# Side-chain edits in a nanobody designed against a putative pterin-4-alpha-carbinolamine dehydratase

The target is a putative pterin-4-alpha-carbinolamine dehydratase from Alphaproteobacteria.

Target sequence: MADLLPESERDAALAPLLESGWTVADGRDALTRSYQFRNFIDAFGFMTRAAIWAEKWKHHPEWSNVYNRVDVTLTTHDAGGLTELDVKLAKKMNQLADD

Starting nanobody, numbered sequentially along the chain: EVQLVESGGGLVQPGGSLTLSCAASGFTVSGAWMAWYRQAPGKKRELVAGIYGPSYTLYMDSVKGRFTISRDNAKNSVYLQMNSLRAEDTAVYYCATRIPLASSSKYLRPFKLWGQGTLVTVSS

Backbone model:
Amino acid sequence: MADLLPESERDAALAPLLESGWTVADGRDALTRSYQFRNFIDAFGFMTRAAIWAEKWKHHPEWSNVYNRVDVTLTTHDAGGLTELDVKLAKKMNQLADD
Amino acid sequence: EVQLVESGGGLVQPGGSLTLSCAASGFTVSGAWMAWYRQAPGKKRELVAGIYGPSYTLYMDSVKGRFTISRDNAKNSVYLQMNSLRAEDTAVYYCATRIPLASSSKYLRPFKLWGQGTLVTVSS
């Protein structure tokens, strides 16, 4: 079970994600990002690959897809905020989007 | 044309203060990803402070408590207030923003746009 990111480590953990296009949601301890692809095939392919990793790590995003756009929100509900699992999945999603 | 222009750098003694300004044109800073980076001679450019989305701010440990990033939407500008300056703060300071980049690749990738930089020298 993952714990909330310690305050002393939070900024260092989040900085690479914020620099890559993630942001902290307004009023919620969650990471959000929109990915926009060339077409639906690429967007759905990204979601399919991300879902495999999400299931492997038993940590699933709140997300939606409209045509070429995928909107993602990551948080750890049981912890009440951001944990290392959110950071880990966000990094993987960035890697998969670049692939 | 999207442009970032830094100003306010200069020579200052240890313990002193400076305010850096970053004037943006061609886009609105309101709600935007904006950050300050610095590059000392012979070193990699490093993040100093960022303001992300409406109000989320982040500081690297080396400057936390001494530097403050802020945004003035009316002037379309971002500032870095630097207090208690030390010799190791000597660097060229750059303002940066993230903008969408249309591409023939698989997805639109955010592109960092840099200003020309402003030199801060902290010396006795």

Every structure and every effect on binding described here is a computational prediction rather than a measurement.

## 1. Y56V and Y107L

When Y56V and Y107L are modelled, the complex is destabilized relative to the parent sequence, meaning the best design so far. In CDR2, Tyr56 hydrogen-bonds to target Arg10, while in CDR3, Tyr107 rests against target Phe37 and Ala97 and hydrogen-bonds to Asp98. Neither aliphatic replacement can supply such a bond, a possible explanation, although the variant cannot be placed reliably on the target.

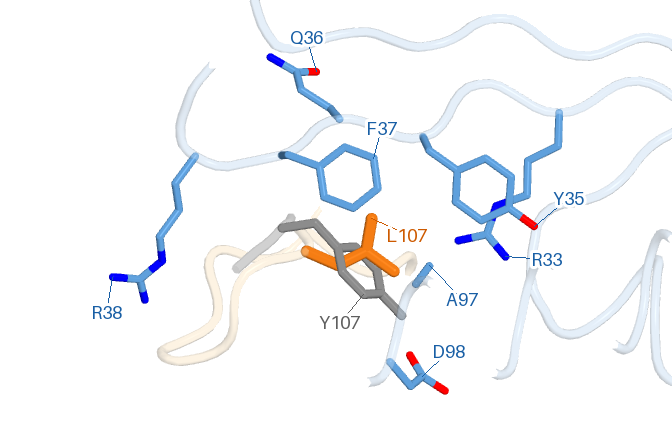
Y107L near target Phe37, Ala97 and Asp98, with the old side chain gray, the new one orange and target residues blue. The close-ups each come from a single predicted structure, whose polar contacts are dashed; the description keeps to bonds found in a majority of the models.

## 2. Y56F and L58F

The variant carrying Y56F and L58F is predicted to be a compromised binder. Phenylalanine lacks the hydroxyl that Tyr56 offers target Arg10, and it is bulkier than Leu58, which lies against target helix residues Asp11, Ala15 and Leu18. No dependable complex emerges to suggest which change matters.

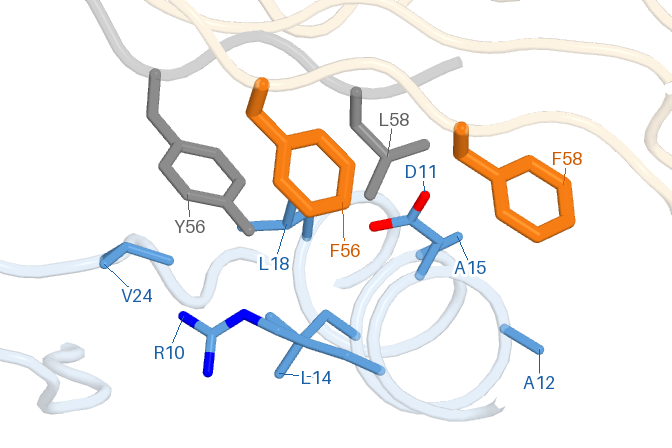
Y56F and L58F beside target Arg10, Asp11, Ala15 and Leu18.

## 3. R98S

Compared with the parent sequence, R98S has a negative computed effect on binding. Arg98, in CDR3, contacts target loop residue Gly21. Serine may be too short to reach it, but the variant's position is too uncertain to tell.

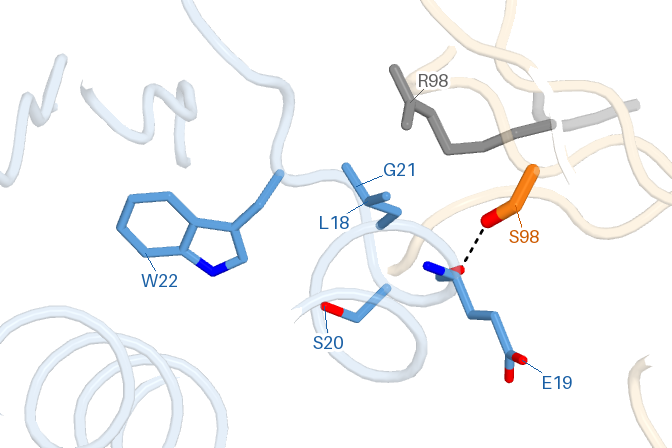
R98S near target Leu18, Glu19 and Gly21.

## 4. R98N

On a first assessment, R98N seems to hurt predicted binding. Like serine, asparagine removes the length and charge of Arg98 beside target Gly21, and it also leaves the binding mode unresolved. In this background, the longer side chain may be needed.

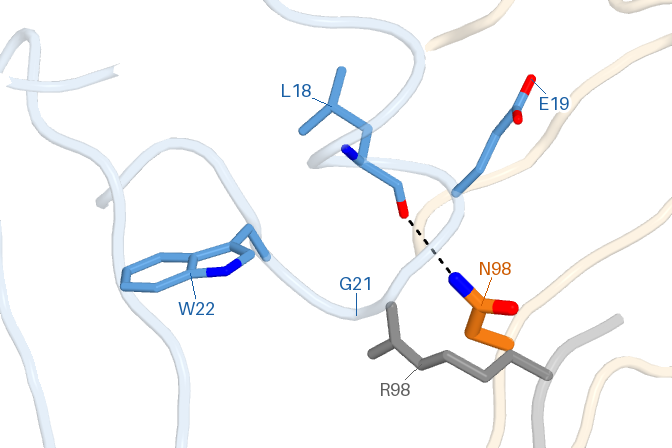
R98N beside target Glu19, Gly21 and Trp22.

## 5. L58V, S105A and P110A

In the presence of L58V, S105A and P110A, modelled binding appears diminished. Leu58 sits on the target helix, whereas Ser105 only grazes target Arg38, as Pro110 does target Ser20 and Arg33. Reduced packing or a looser CDR3 could be responsible, but there is no trustworthy structure to inspect.

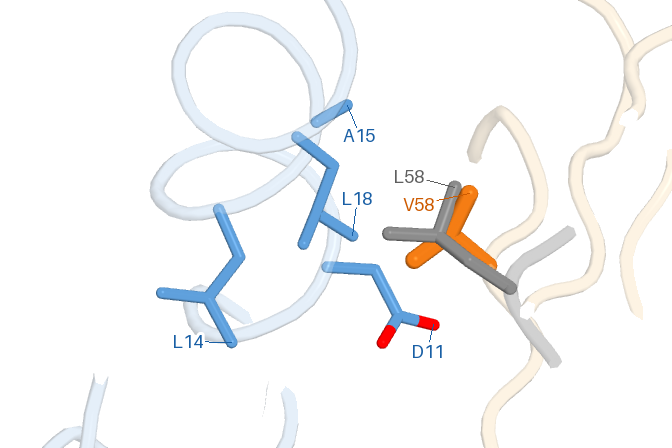
L58V facing target Asp11, Ala15 and Leu18.

## 6. Y56F, S105R and K112S

Modelling Y56F, S105R and K112S gives a destabilized complex with no well-defined arrangement. Ser105 and Lys112 make only marginal contact with target Arg38 and Glu19, respectively. The loss of the Tyr56 hydroxyl, shared with design 2, is a plausible cause, though neither design isolates it.

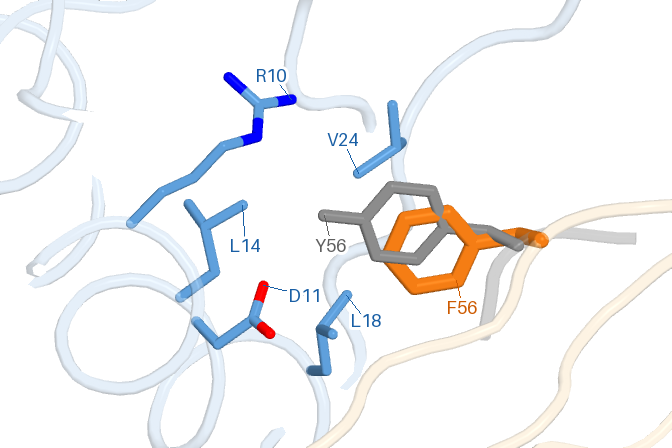
Y56F near target Arg10, Leu18 and Val24.

## 7. L108Y

Variant L108Y is predicted to bind about as well as the parent sequence, which is retained. Both leucine and tyrosine lie against target strand residue Gln36 and pair with it backbone to backbone. Main-chain bonding depends little on the side chain, which probably explains the tolerance.

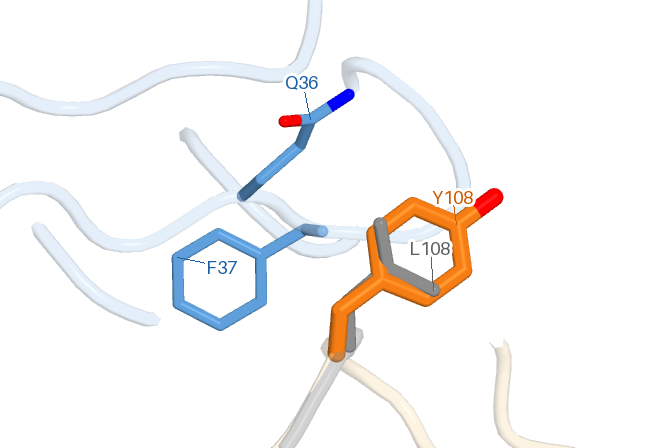
L108Y beside target Gln36 and Phe37.

## 8. W33F and K106R

The computed effect of W33F and K106R is strongly positive for binding, and this design becomes the parent sequence. In CDR1, Trp33 scarcely meets target Leu18, whereas the smaller Phe33 settles against both Leu18 and Glu19. Arg106 keeps the lysine's interactions, including a backbone pairing with target Arg38, and adds packing on target Asp99, despite the nearby positive charge of target Arg49.

Elsewhere, binder Tyr56 gains a bond to the target's Ala25 backbone, and target Glu19 gains contact with binder Arg98 while losing binder Leu47. A closer fit at either edited site could explain the improvement.

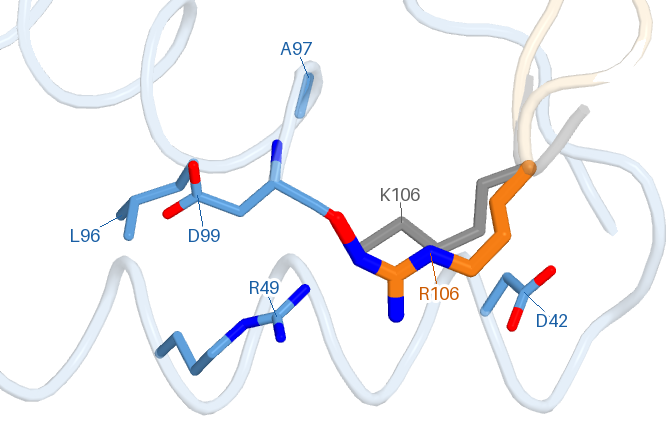
K106R among target Asp42, Arg49 and Asp99.

## 9. Y52D, P54N and R109K

Together, Y52D, P54N and R109K seem to help predicted binding, and all are carried forward. Tyr52 and Pro54 offer only packing, on target Leu18, Val24 and Asp26. Asp52 and Asn54 both contact target Thr23 and hydrogen-bond to the Val24 backbone, suggesting that short polar side chains suit this loop's accessible main chain. Binder Tyr56 switches its bond from target Ala25 back to Arg10, and Lys109 preserves the arginine's salt bridge with target Asp98.

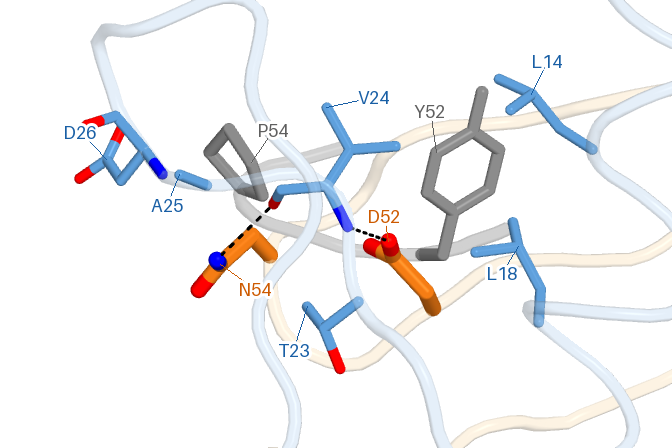
Y52D and P54N along target Thr23, Val24 and Asp26.

## 10. R98N

With R98N in this parent sequence, modelled binding appears enhanced, and the edit is kept. Arg98 now hydrogen-bonds to the backbone of target Leu18, and Asn98 bonds instead to that of Glu19. The same edit is unfavorable in design 4, so the intervening changes may have brought the end of the target helix within reach of a short amide.

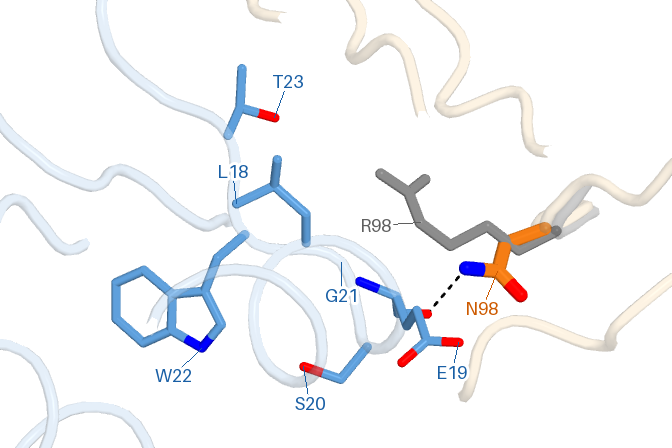
R98N near target Leu18, Glu19 and Ser20.

## 11. D52M, Y59R and R106H

When D52M, Y59R and R106H are modelled, the complex is greatly destabilized. Met52 still touches target Leu18 and Thr23 but loses the bond to Val24. Arg59 retains the tyrosine's main-chain bond to target Asp11, and His106 keeps contact with target Arg38 and Asp42 while bonding to the Ala97 backbone. The contacts point toward position 52, without excluding the other edits.

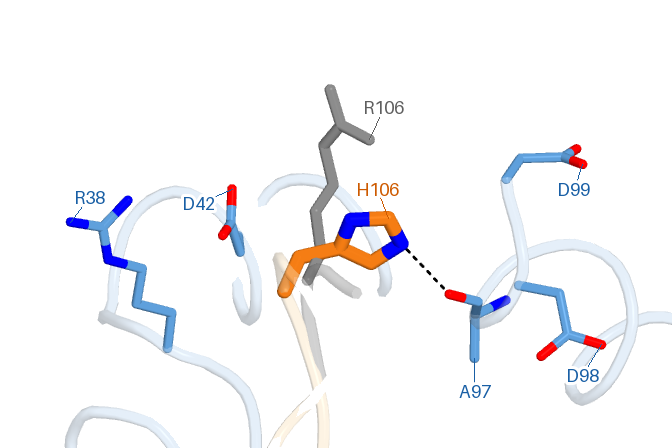
R106H near target Arg38, Asp42 and Ala97.

## 12. D52N, N54R and S105N

The variant with D52N, N54R and S105N is predicted to be a severely compromised binder. Asn52 bonds to target Thr23 and Arg54 forms a salt bridge with target Asp26, but neither holds the Val24 backbone. Asn105 also loses the serine's main-chain bond to target Arg38. The new interactions apparently cannot replace those involving the backbone.

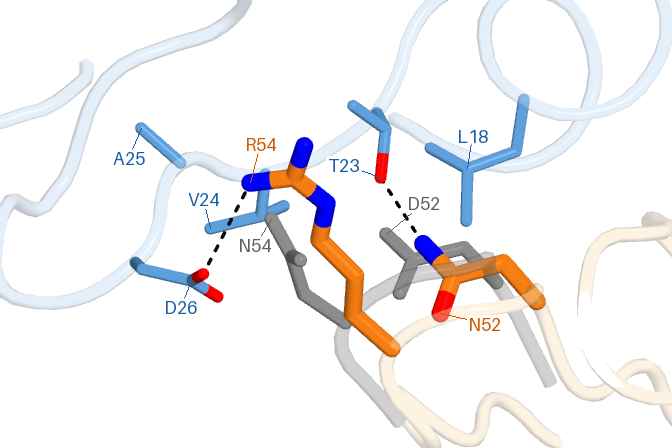
D52N and N54R beside target Thr23, Val24 and Asp26.

## 13. F33L, D52T and R106L

Against the parent sequence, the computed outcome of F33L, D52T and R106L is strongly negative. Leu33 loses target Leu18, and Thr52 bonds to target Thr23 in place of Val24. Leu106 gives up the pairing with target Arg38 and the contact with Asp42. The cost may be spread across these sites.

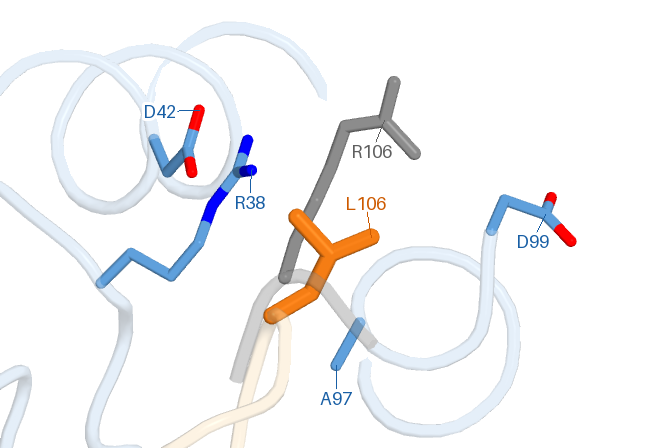
R106L near target Arg38, Asp42 and Asp99.

## 14. N54A and Y107R

N54A with Y107R seems to hurt predicted binding substantially. Ala54 has no amide to offer the target's Val24 backbone. Arg107 makes a salt bridge with target Asp98, but it loses the tyrosine's packing on target Tyr35 and approaches the like-charged target Arg33. Lost contacts and repulsion probably outweigh the new ion pair.

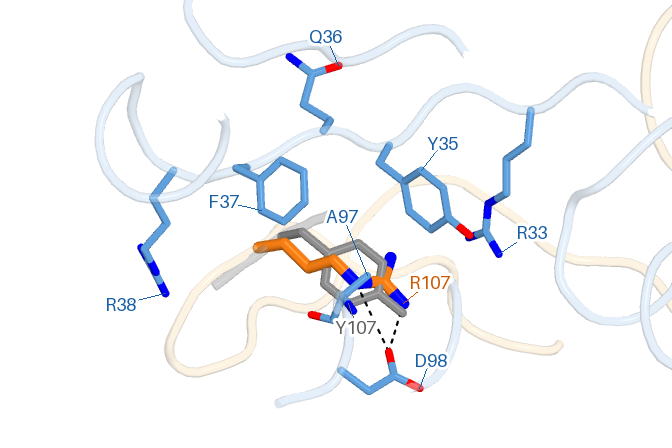
Y107R among target Arg33, Tyr35, Phe37 and Asp98.

## 15. Y56M

In the presence of Y56M, modelled binding appears sharply diminished. Tyr56 hydrogen-bonds to target Arg10 and lies across Arg10, Leu14 and Val24, of which methionine retains only Val24. Binder Leu58 and Ser105 also lose contacts. This single edit indicates that a flexible hydrophobic chain cannot stand in for the ring and its hydroxyl.

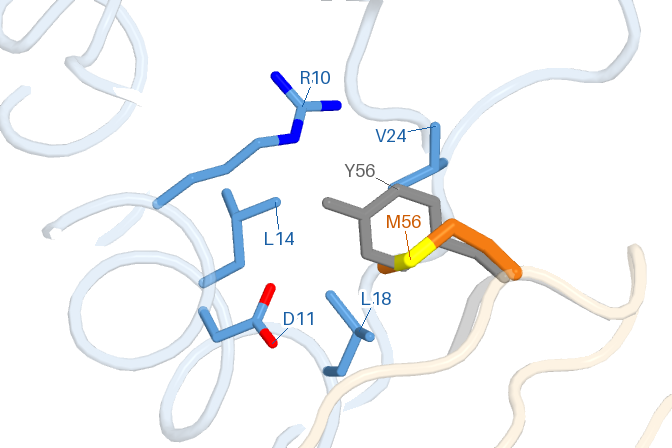
Y56M beside target Arg10, Leu14 and Val24.

## 16. A32S, L58I and S105P

Modelling A32S, L58I and S105P leaves the complex about as stable as before, and the parent sequence stands. Neither alanine nor serine at position 32 engages the target consistently. Ile58 keeps the target helix contacts except Leu14, and Pro105 only brushes target Arg38, to which the serine's backbone bonds. These small losses appear tolerable.

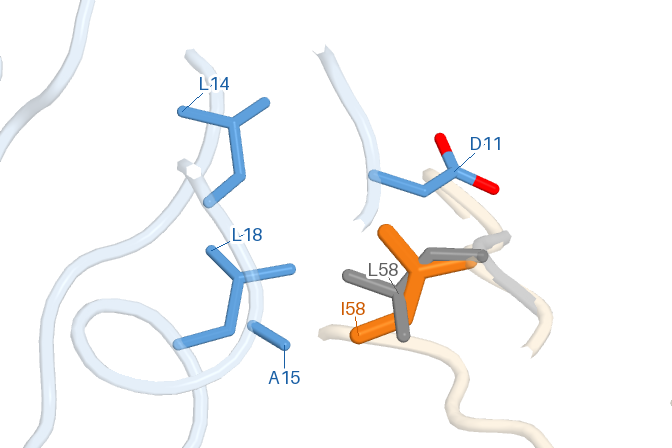
L58I facing target Asp11, Leu14, Ala15 and Leu18.

## 17. L108N and K112N

The variant with L108N and K112N is predicted to bind much like the parent sequence and is not adopted. Asn108 trades the leucine's backbone pairing with target Gln36 for new contacts along Arg33, Tyr35 and Gln36. Asn112 loses the lysine's salt bridge to target Glu19, and binder Ser105 and Arg106 release target Arg38. The gains and losses may cancel.

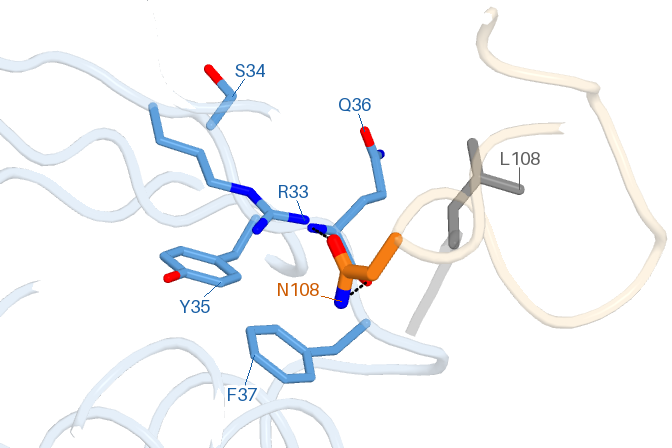
L108N along target Arg33, Tyr35 and Gln36.

## 18. L58V, S105P and K112L

The computed effect of L58V, S105P and K112L is positive for binding, and this design replaces the parent sequence. Val58 loses target Leu14 but stays on the helix, and Pro105 preserves the main-chain bond to target Arg38. Leu112 replaces the salt bridge to target Glu19 with packing, while binder Leu108 regains packing on target Gln36. These contacts do not clearly explain the gain. Proline may stiffen CDR3, although it accompanies no improvement in design 16.

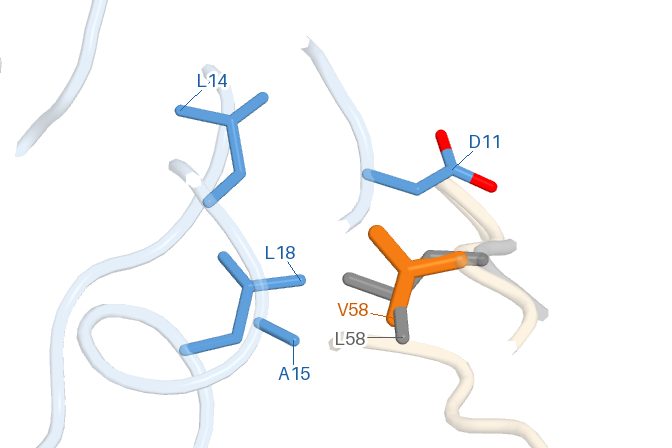
L58V beside target Asp11, Leu14, Ala15 and Leu18.

## The resulting design and what the predictions favor

Design 18 is the best overall, with a confidently modelled interface and far better predicted binding than the start. It carries W33F, Y52D, P54N, L58V, R98N, S105P, K106R, R109K and K112L.

Final sequence: EVQLVESGGGLVQPGGSLTLSCAASGFTVSGAFMAWYRQAPGKKRELVAGIDGNSYTVYMDSVKGRFTISRDNAKNSVYLQMNSLRAEDTAVYYCATNIPLASSPRYLKPFLLWGQGTLVTVSS

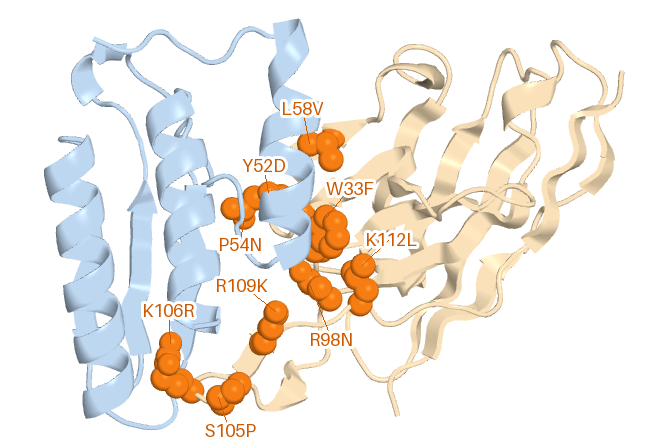
The whole final complex, with the target pale blue, the binder pale orange and side chains that differ from the start as orange spheres.

Along the target's first helical stretch, the predictions most clearly favor tyrosine at binder position 56, combining aromatic packing with a bond to target Arg10. They also favor phenylalanine at 33 and a branched aliphatic residue at 58, while the unedited framework residues Tyr37 and Lys64 engage target Glu19 and Asp11. The adjoining target loop appears to prefer short polar side chains that reach its Val24 backbone, as binder Asp52 and Asn54 do. Asparagine at binder position 98 helps only in the already edited background.

At the target's strand and C-terminus, the predictions favor binder Arg106 near target Asp42 and Asp99, Tyr107 against target Tyr35 and Phe37, and a positive charge at 109 opposite target Asp98. Binder position 108 is more permissive.

Most of these preferences are inferred from combined edits. With that caution, the predictions argue against removing the tyrosines at 56 and 107, bringing positive charge near target Arg33, or surrendering the bonds to target Val24, even for a new salt bridge.